Q: The target is a GNAT family acetyltransferase from Actinomycetota, or possibly one domain of it: MTPRILTLADAPDLAHAILPLLAGSWPAYMLDGIPGHGLDIAALLLAAPQYQVLLVEGDDLLAAGLSVPLRWDITRDELPKGWDDAVVRSAKLIAAGDAADTVCALSITMAPAAAGRGLSATMIAELKSNAARAGAQALVVPVRPMLKHSYPLIPMADYIGWRDASGRMFDPWLRVHLDAGAQLAGVAEASMTITGNVAAWSEWTGLALPGSGDYVIPGALAPLHVDVHTDTGIYVEPNVWMINPIGN

The starting binder is a nanobody, numbered sequentially along its chain: QVQLQESGGGLVQAGGSLRLSCAASGNTFGDSLNGWYRQAPGKEREFVASILDDSNIDYADSVKGRFTISRDNAKNTVYLQMNSLKPEDTAVYYCAVDMGPFSPGGPSKSYWGQGTQVTVSS

This is the structural model for those sequences.
Amino acid sequence: MTPRILTLADAPDLAHAILPLLAGSWPAYMLDGIPGHGLDIAALLLAAPQYQVLLVEGDDLLAAGLSVPLRWDITRDELPKGWDDAVVRSAKLIAAGDAADTVCALSITMAPAAAGRGLSATMIAELKSNAARAGAQALVVPVRPMLKHSYPLIPMADYIGWRDASGRMFDPWLRVHLDAGAQLAGVAEASMTITGNVAAWSEWTGLALPGSGDYVIPGALAPLHVDVHTDTGIYVEPNVWMINPIGN
Amino acid sequence: QVQLQESGGGLVQAGGSLRLSCAASGNTFGDSLNGWYRQAPGKEREFVASILDDSNIDYADSVKGRFTISRDNAKNTVYLQMNSLKPEDTAVYYCAVDMGPFSPGGPSKSYWGQGTQVTVSS
Repeated sequence: MTPRILTLADAPDLAHAILPLLAGSWPAYMLDGIPGHGLDIAALLLAAPQYQVLLVEGDDLLAAGLSVPLRWDITRDELPKGWDDAVVRSAKLIAAGDAADTVCALSITMAPAAAGRGLSATMIAELKSNAARAGAQALVVPVRPMLKHSYPLIPMADYIGWRDASGRMFDPWLRVHLDAGAQLAGVAEASMTITGNVAAWSEWTGLALPGSGDYVIPGALAPLHVDVHTDTGIYVEPNVWMINPIGN
Repeated sequence: QVQLQESGGGLVQAGGSLRLSCAASGNTFGDSLNGWYRQAPGKEREFVASILDDSNIDYADSVKGRFTISRDNAKNTVYLQMNSLKPEDTAVYYCAVDMGPFSPGGPSKSYWGQGTQVTVSS
């Protein structure tokens, strides 16, 4: 059976399936922590339903490719600082009714039934195609490298320089993007920021956090910074900006 | 939770062949990186091969040309075809799955099998 490709604008009733899909895959601190962008992501995505690409098989939502419109004047402007900044800029652009020239992918999330079917590459291609239909000149992506969580103490700027024995990009997911024609534009060092108190971070990570310092936490791309004197834990996630030019 | 079930290990003469299988079950999110690692007695675990898709396959130098990794997506199973086996290939072979970070909010997680013994006799 071949999955069907829709947008949320084409099938508004599928909005109810998106949040459960995200909640099933996202860690507790991303759901319950204080995000650096300060916005309601669900409200933002619903305000731009034509940018939310859905992969459906029968009655089942297999995947959601979530994206937002941006304006990025490459002649003068830099890319957003990262994921949080892209969200903030997109919200302002939508509220002002300004025209977009760029689309920023925020998430590709897969249902369990979609695993191992190569649908992540399909979703990237569909996000590019949807951005082209929207008149965008580029699809920009703040990519989480696939293996970075195994090297959380290595700065991302150093990690993206790693190569395998054949001289190819070390990270398999960055390599998929490069092989598809994307350009690596740099590191977003502070792409996402999540804040919470020490007790919340202890609950979310399952770790005792008895003192101030940097902690390796499961699945994260960088350490969690804990300050027991201010009762604060701050996680700052780096991402890698990948630019996919879209032909005129 | 991903559960990994390895099979196909055993005793084989030098120059022979074996095919290892790793079947993954349970809840998996997004595409995954499937890998094989091995550990000989008294040595550190070493990388053997990995596959993300048909264009993203890696091998350790010591096995290139002799071993082939493949994946059957319909069966959620990864294979390691091992040809021209040498006594130096004797090890416990582990399959591993790294679930991809395709969602910016999702943590990456590694799962490991219990291992299967491969013994190559001279």

Where does it sit?

A: The binder's CDR3 reaches target W83, R144 and W173. CDR1 lies near target P112 and S120, while L33 and L52 of the binder meet target M146 and P172. All structures and binding effects here are computed, not measured.

Q: The first round is P107→S in CDR3, where the proline rests against target P27. What happens?

A: Predicted affinity is higher, and this becomes the parent. Serine keeps that contact and adds a backbone-to-backbone hydrogen bond with target S25, while binder G105 gains a backbone bond to target E237. Removing the proline ring frees a backbone NH and may let the loop settle better.

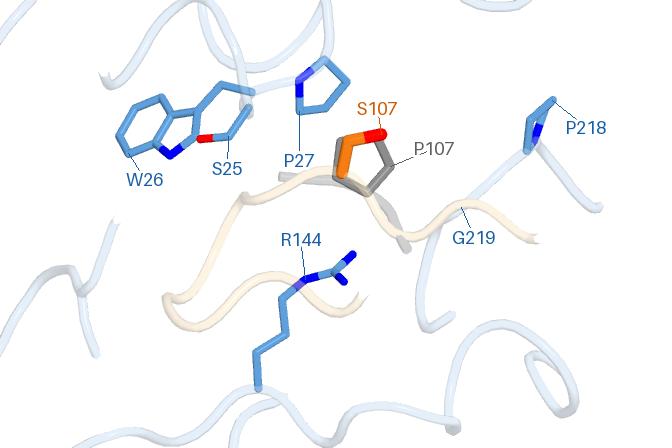
P107→S near target S25 and P27, with the old side chain gray, the new one orange and target residues blue. Here and below, any dashes link polar atoms that lie close in one sampled model; the description keeps to bonds found in a majority of the models.

Q: What about G105→W, at the glycine that bonds to target E237?

A: The calculation strongly disfavors it and finds no reliable pose. The loop probably lacks room for an indole, or needs a backbone shape that glycine allows.

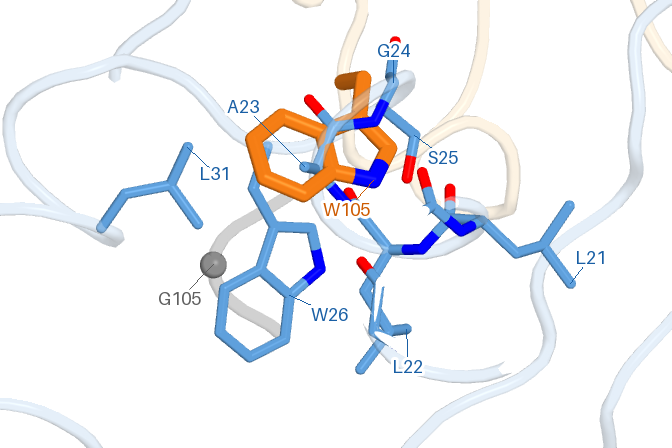
G105→W laid onto the parent's pose, near target G24, S25 and W26.

Q: Binder S107 touches target P27 and bonds to the backbone of target S25. How does S107→F fare?

A: It is expected to enhance affinity and is carried forward. Both contacts persist, and binder P101 now meets target S25, although binder D58 loses its salt bridges to target R168 and R175. The ring may cover the target's proline better than serine does.

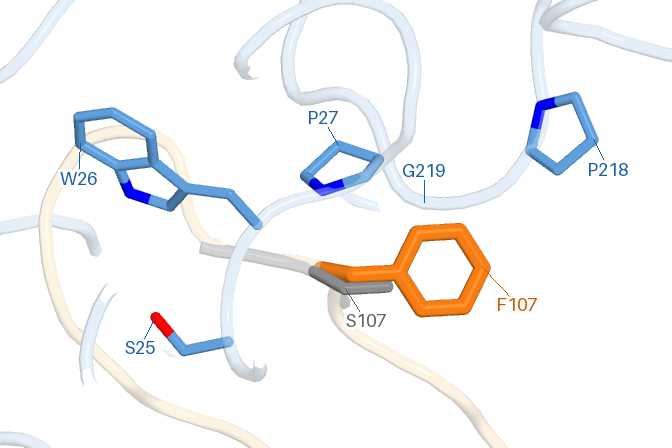
S107→F beside target S25, W26 and P27.

Q: In CDR1, T28 hydrogen-bonds to the backbone of target A115, G116 and R117. What does T28→L do?

A: Predicted affinity is much lower, with no dependable placement of the binder. Leucine has no hydroxyl and branches differently from threonine, but which difference matters is unclear.

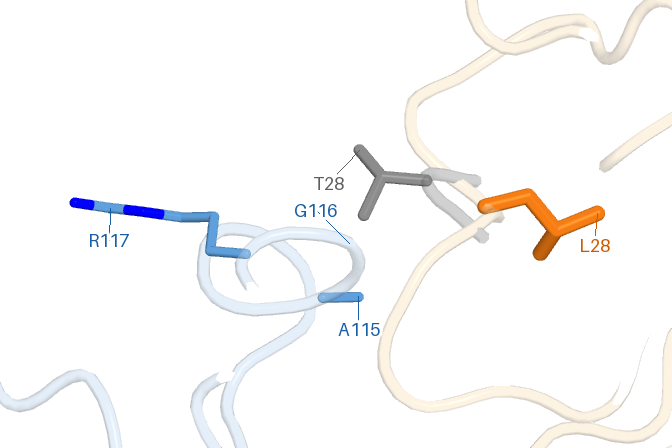
T28→L beside target A115, G116 and R117.

Q: Next is D58→P + F102→A + G105→H. D58 sits against the like-charged target D164, F102 against target M146 and W173, and G105 bonds to target E237.

A: The combination is heavily disfavored by the calculation, and the pose is uncertain. No single replacement can be blamed, though a bulky residue at 105 echoes the tryptophan result.

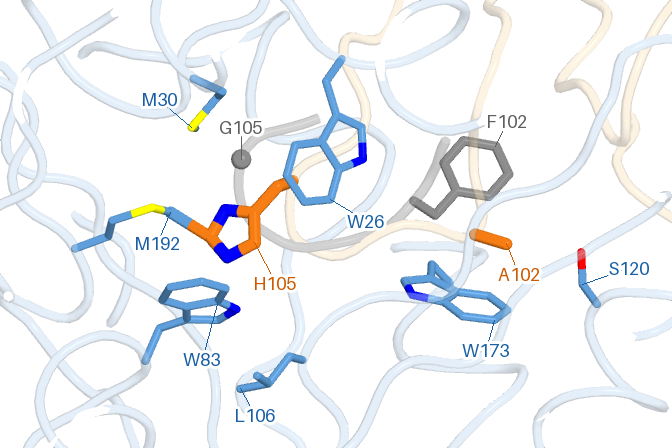
G105→H and F102→A among target W26, W83 and W173.

Q: G100 in CDR3 has no steady target contact. What comes of G100→L?

A: It is expected to reduce affinity sharply. Leucine reaches target M146 and W173, but binder F102 loses both, suggesting that one side chain displaces the other. The return of binder D58's salt bridges does not compensate.

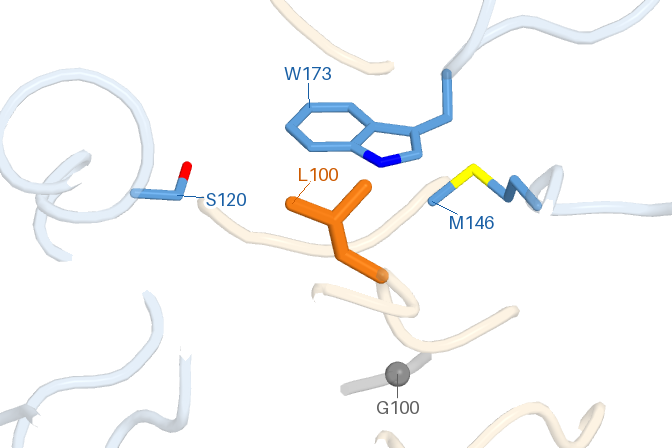
G100→L near target S120, M146 and W173.

Q: And L52→W, where the CDR2 leucine lies against target M146 and P172?

A: Predicted affinity falls a long way, and no convincing pose emerges. This nonpolar patch seems to suit leucine's size, with tryptophan probably too large.

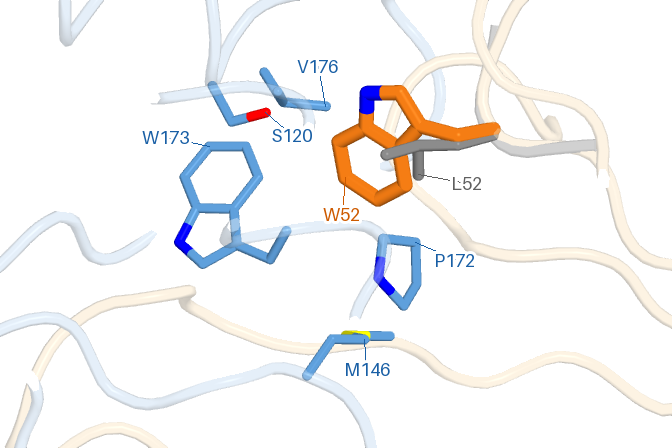
L52→W near target M146, P172 and W173.

Q: Consider F102→E + K109→Y + S110→T. F102 contacts target M146 and W173, while K109 and S110 only brush target H149, with S110 also near target S150.

A: The calculation strongly disfavors this set. Without a trustworthy pose, contacts cannot explain why, and the three effects cannot be separated.

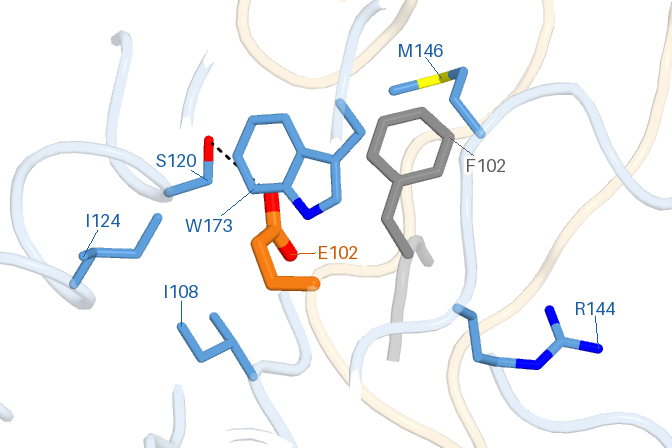
F102→E near target R144, M146 and W173.

Q: What about T28→I + P101→S + F102→E? T28 bonds to the target's A115–R117 backbone, P101 touches target S25, and F102 meets target M146 and W173.

A: Predicted affinity is higher, making this the new parent. E102 stays against target W173 and gains a backbone-to-backbone bond with target R144. I28 only grazes target P112 and A115, and S101 grazes target I108 and R144. Removing the proline may let the loop form the new bond, but no replacement can take sole credit. Evidently neither the hydroxyl at 28 nor the ring at 102 is indispensable in this setting.

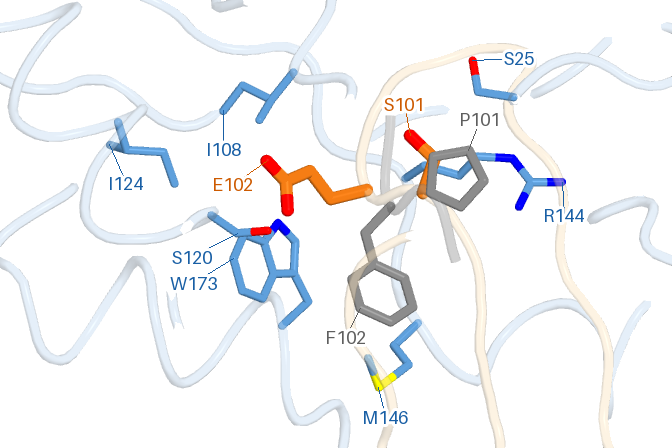
F102→E and P101→S near target I108, R144 and W173.

Q: The backbone of binder G106 bonds to target R144. How does G106→T do?

A: It is expected to reduce affinity greatly. Threonine makes only glancing contact with target S25, W26, I108 and R144. Its backbone bond disappears, as does binder F107's bond to target S25, so the branched side chain probably distorts the loop.

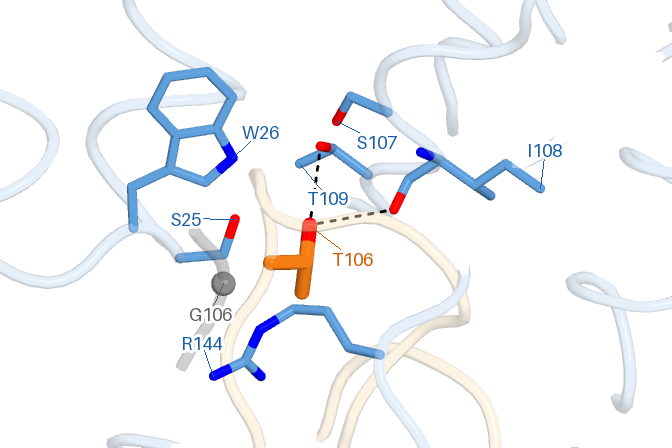
G106→T among target S25, W26, I108 and R144.

Q: Now D54→E + S103→T + G106→T. D54 has no steady contact, S103 touches target S107 and bonds to the backbone of target I108, and G106 bonds to target R144.

A: Predicted affinity is far lower. E54 finds no partner, and T103 keeps serine's contacts while also touching target L106 and I108. The backbone bonds from binder positions 105 and 106 are lost. G106→T is the likeliest cause, given its effect alone.

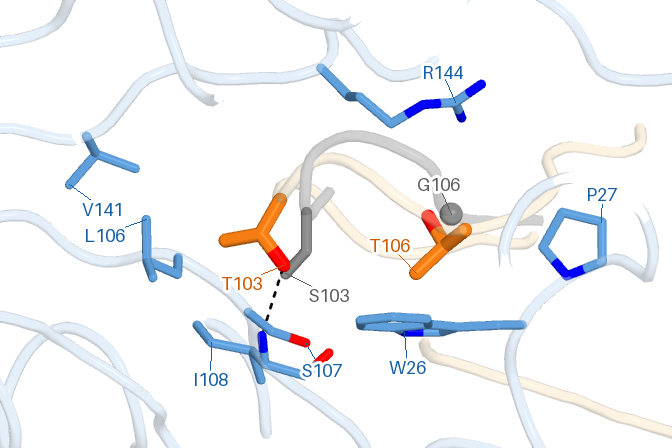
S103→T and G106→T near target S107, I108 and R144.

Q: And S32→Y + M99→L + S103→T? S32 and M99 have no steady contacts, and S103 holds the target's S107–I108 stretch.

A: The calculation disfavors this, though less severely. Y32 reaches target A115 and G116, L99 stays unengaged, and T103 keeps the bond to target I108. Binder G105 and G106 lose their bonds to target E237 and R144, which may outweigh the added contacts. The responsible replacement is not isolated.

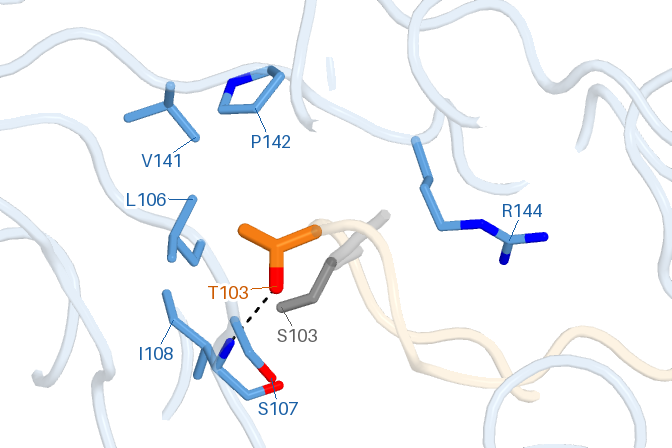
S103→T beside target L106, S107 and I108.

Q: Next comes L52→R + D58→G + S108→T. L52 touches target M146 and D58 adjoins target D164. S108 bonds to target R144 and lies against target H149 and G219.

A: A large drop in affinity is predicted, with no credible pose. Arginine may suit the nonpolar patch poorly, or threonine may crowd position 108, but neither is tested alone.

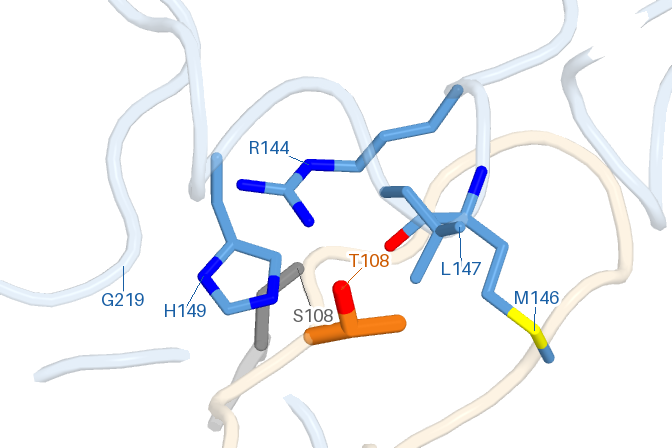
S108→T laid onto the parent's pose, near target R144, H149 and G219.

Q: What of D31→L + L33→H + S103→V? D31 bonds to target S120 and touches target W173, L33 covers target M146, L147 and P172, and S103 bonds to target I108.

A: This is strongly disfavored by the calculation, which cannot place the binder with confidence. Two hydrogen-bonding side chains become hydrocarbon and a nonpolar contact becomes polar, so any of the three could contribute.

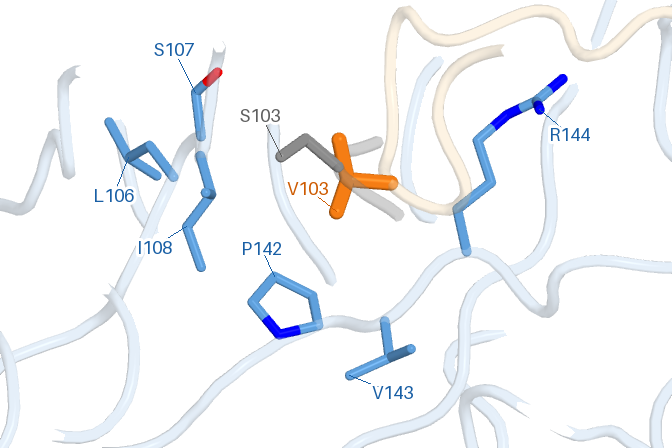
S103→V laid onto the parent's pose, near target S107, I108 and R144.

Q: G100 still has no steady contact. How does G100→L fare in the present parent?

A: Predicted affinity is again much lower. Leucine reaches target M146 and W173, but binder E102 loses its bond to target R144, and binder S103 and P104 lose contact with target S107 and P142 respectively. In both parents, a leucine here appears to push neighboring residues out of place.

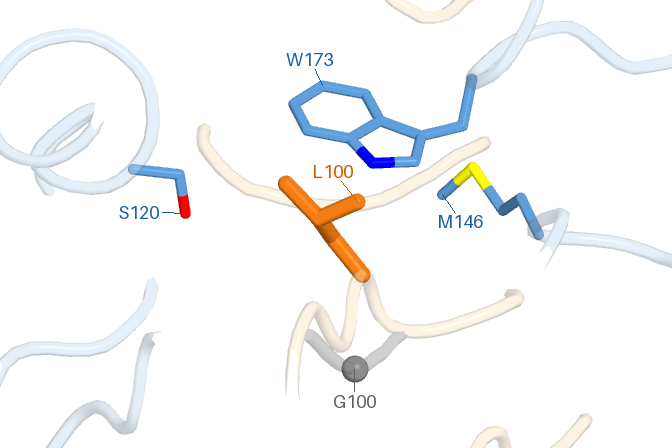
G100→L near target M146 and W173, with the old binder laid onto the new pose.

Q: Then Y59→L + P104→A + G106→A. Y59 skims target A165, P104 nestles among target W83, P142, M192 and N239, and G106 bonds to target R144.

A: The set is expected to reduce affinity substantially. L59 still skims target A165, and A106 keeps its bond. A104 retains only target W83 and M192, and binder G105 trades its bond with target E237 for one with target W26. Poorer filling around position 104 is a plausible cause, though unproven.

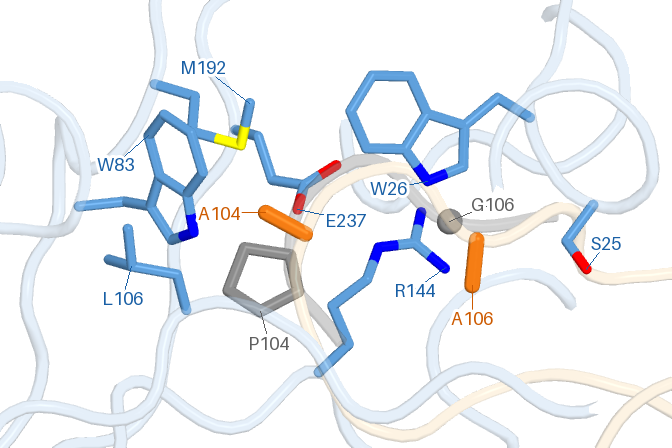
P104→A and G106→A near target W83, R144 and M192.

Q: Which design comes out best overall?

A: The one carrying T28→I + P101→S + F102→E + P107→F. Its predicted affinity is far higher than the starting binder's, and its modelled interface is moderately confident.

Its sequence is: QVQLQESGGGLVQAGGSLRLSCAASGNIFGDSLNGWYRQAPGKEREFVASILDDSNIDYADSVKGRFTISRDNAKNTVYLQMNSLKPEDTAVYYCAVDMGSESPGGFSKSYWGQGTQVTVSS

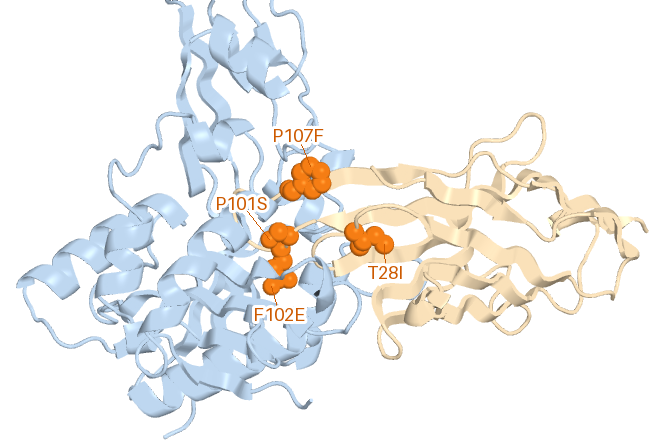
The final complex, with the target pale blue, the binder pale orange and side chains that differ from the start as orange spheres.

Q: What does this target want from a binder?

A: The predictions favor a CDR3 that fits closely through its backbone, with bonds from binder 102 and 106 to target R144, from 105 to target E237, and from 107 to target S25. They favor glycine at 100, 105 and 106, and phenylalanine over serine or proline at 107.

The best design also keeps small hydroxyl side chains at 103 and 108, bonding to target I108 and R144, and proline at 104 against target W83 and M192. Glutamate at 102 is favored in company with S101 and I28. Outside CDR3, binder D31 bonds to target S120, and leucines at 33 and 52 cover the nonpolar patch around target M146. Most of these preferences rest on combined replacements and are less certain.

The calculations argue against bulk at the three glycines, tryptophan at 52 and leucine at 28. Added contacts, even salt bridges from binder D58, are not predicted to pay when CDR3 loses its own hold on the target.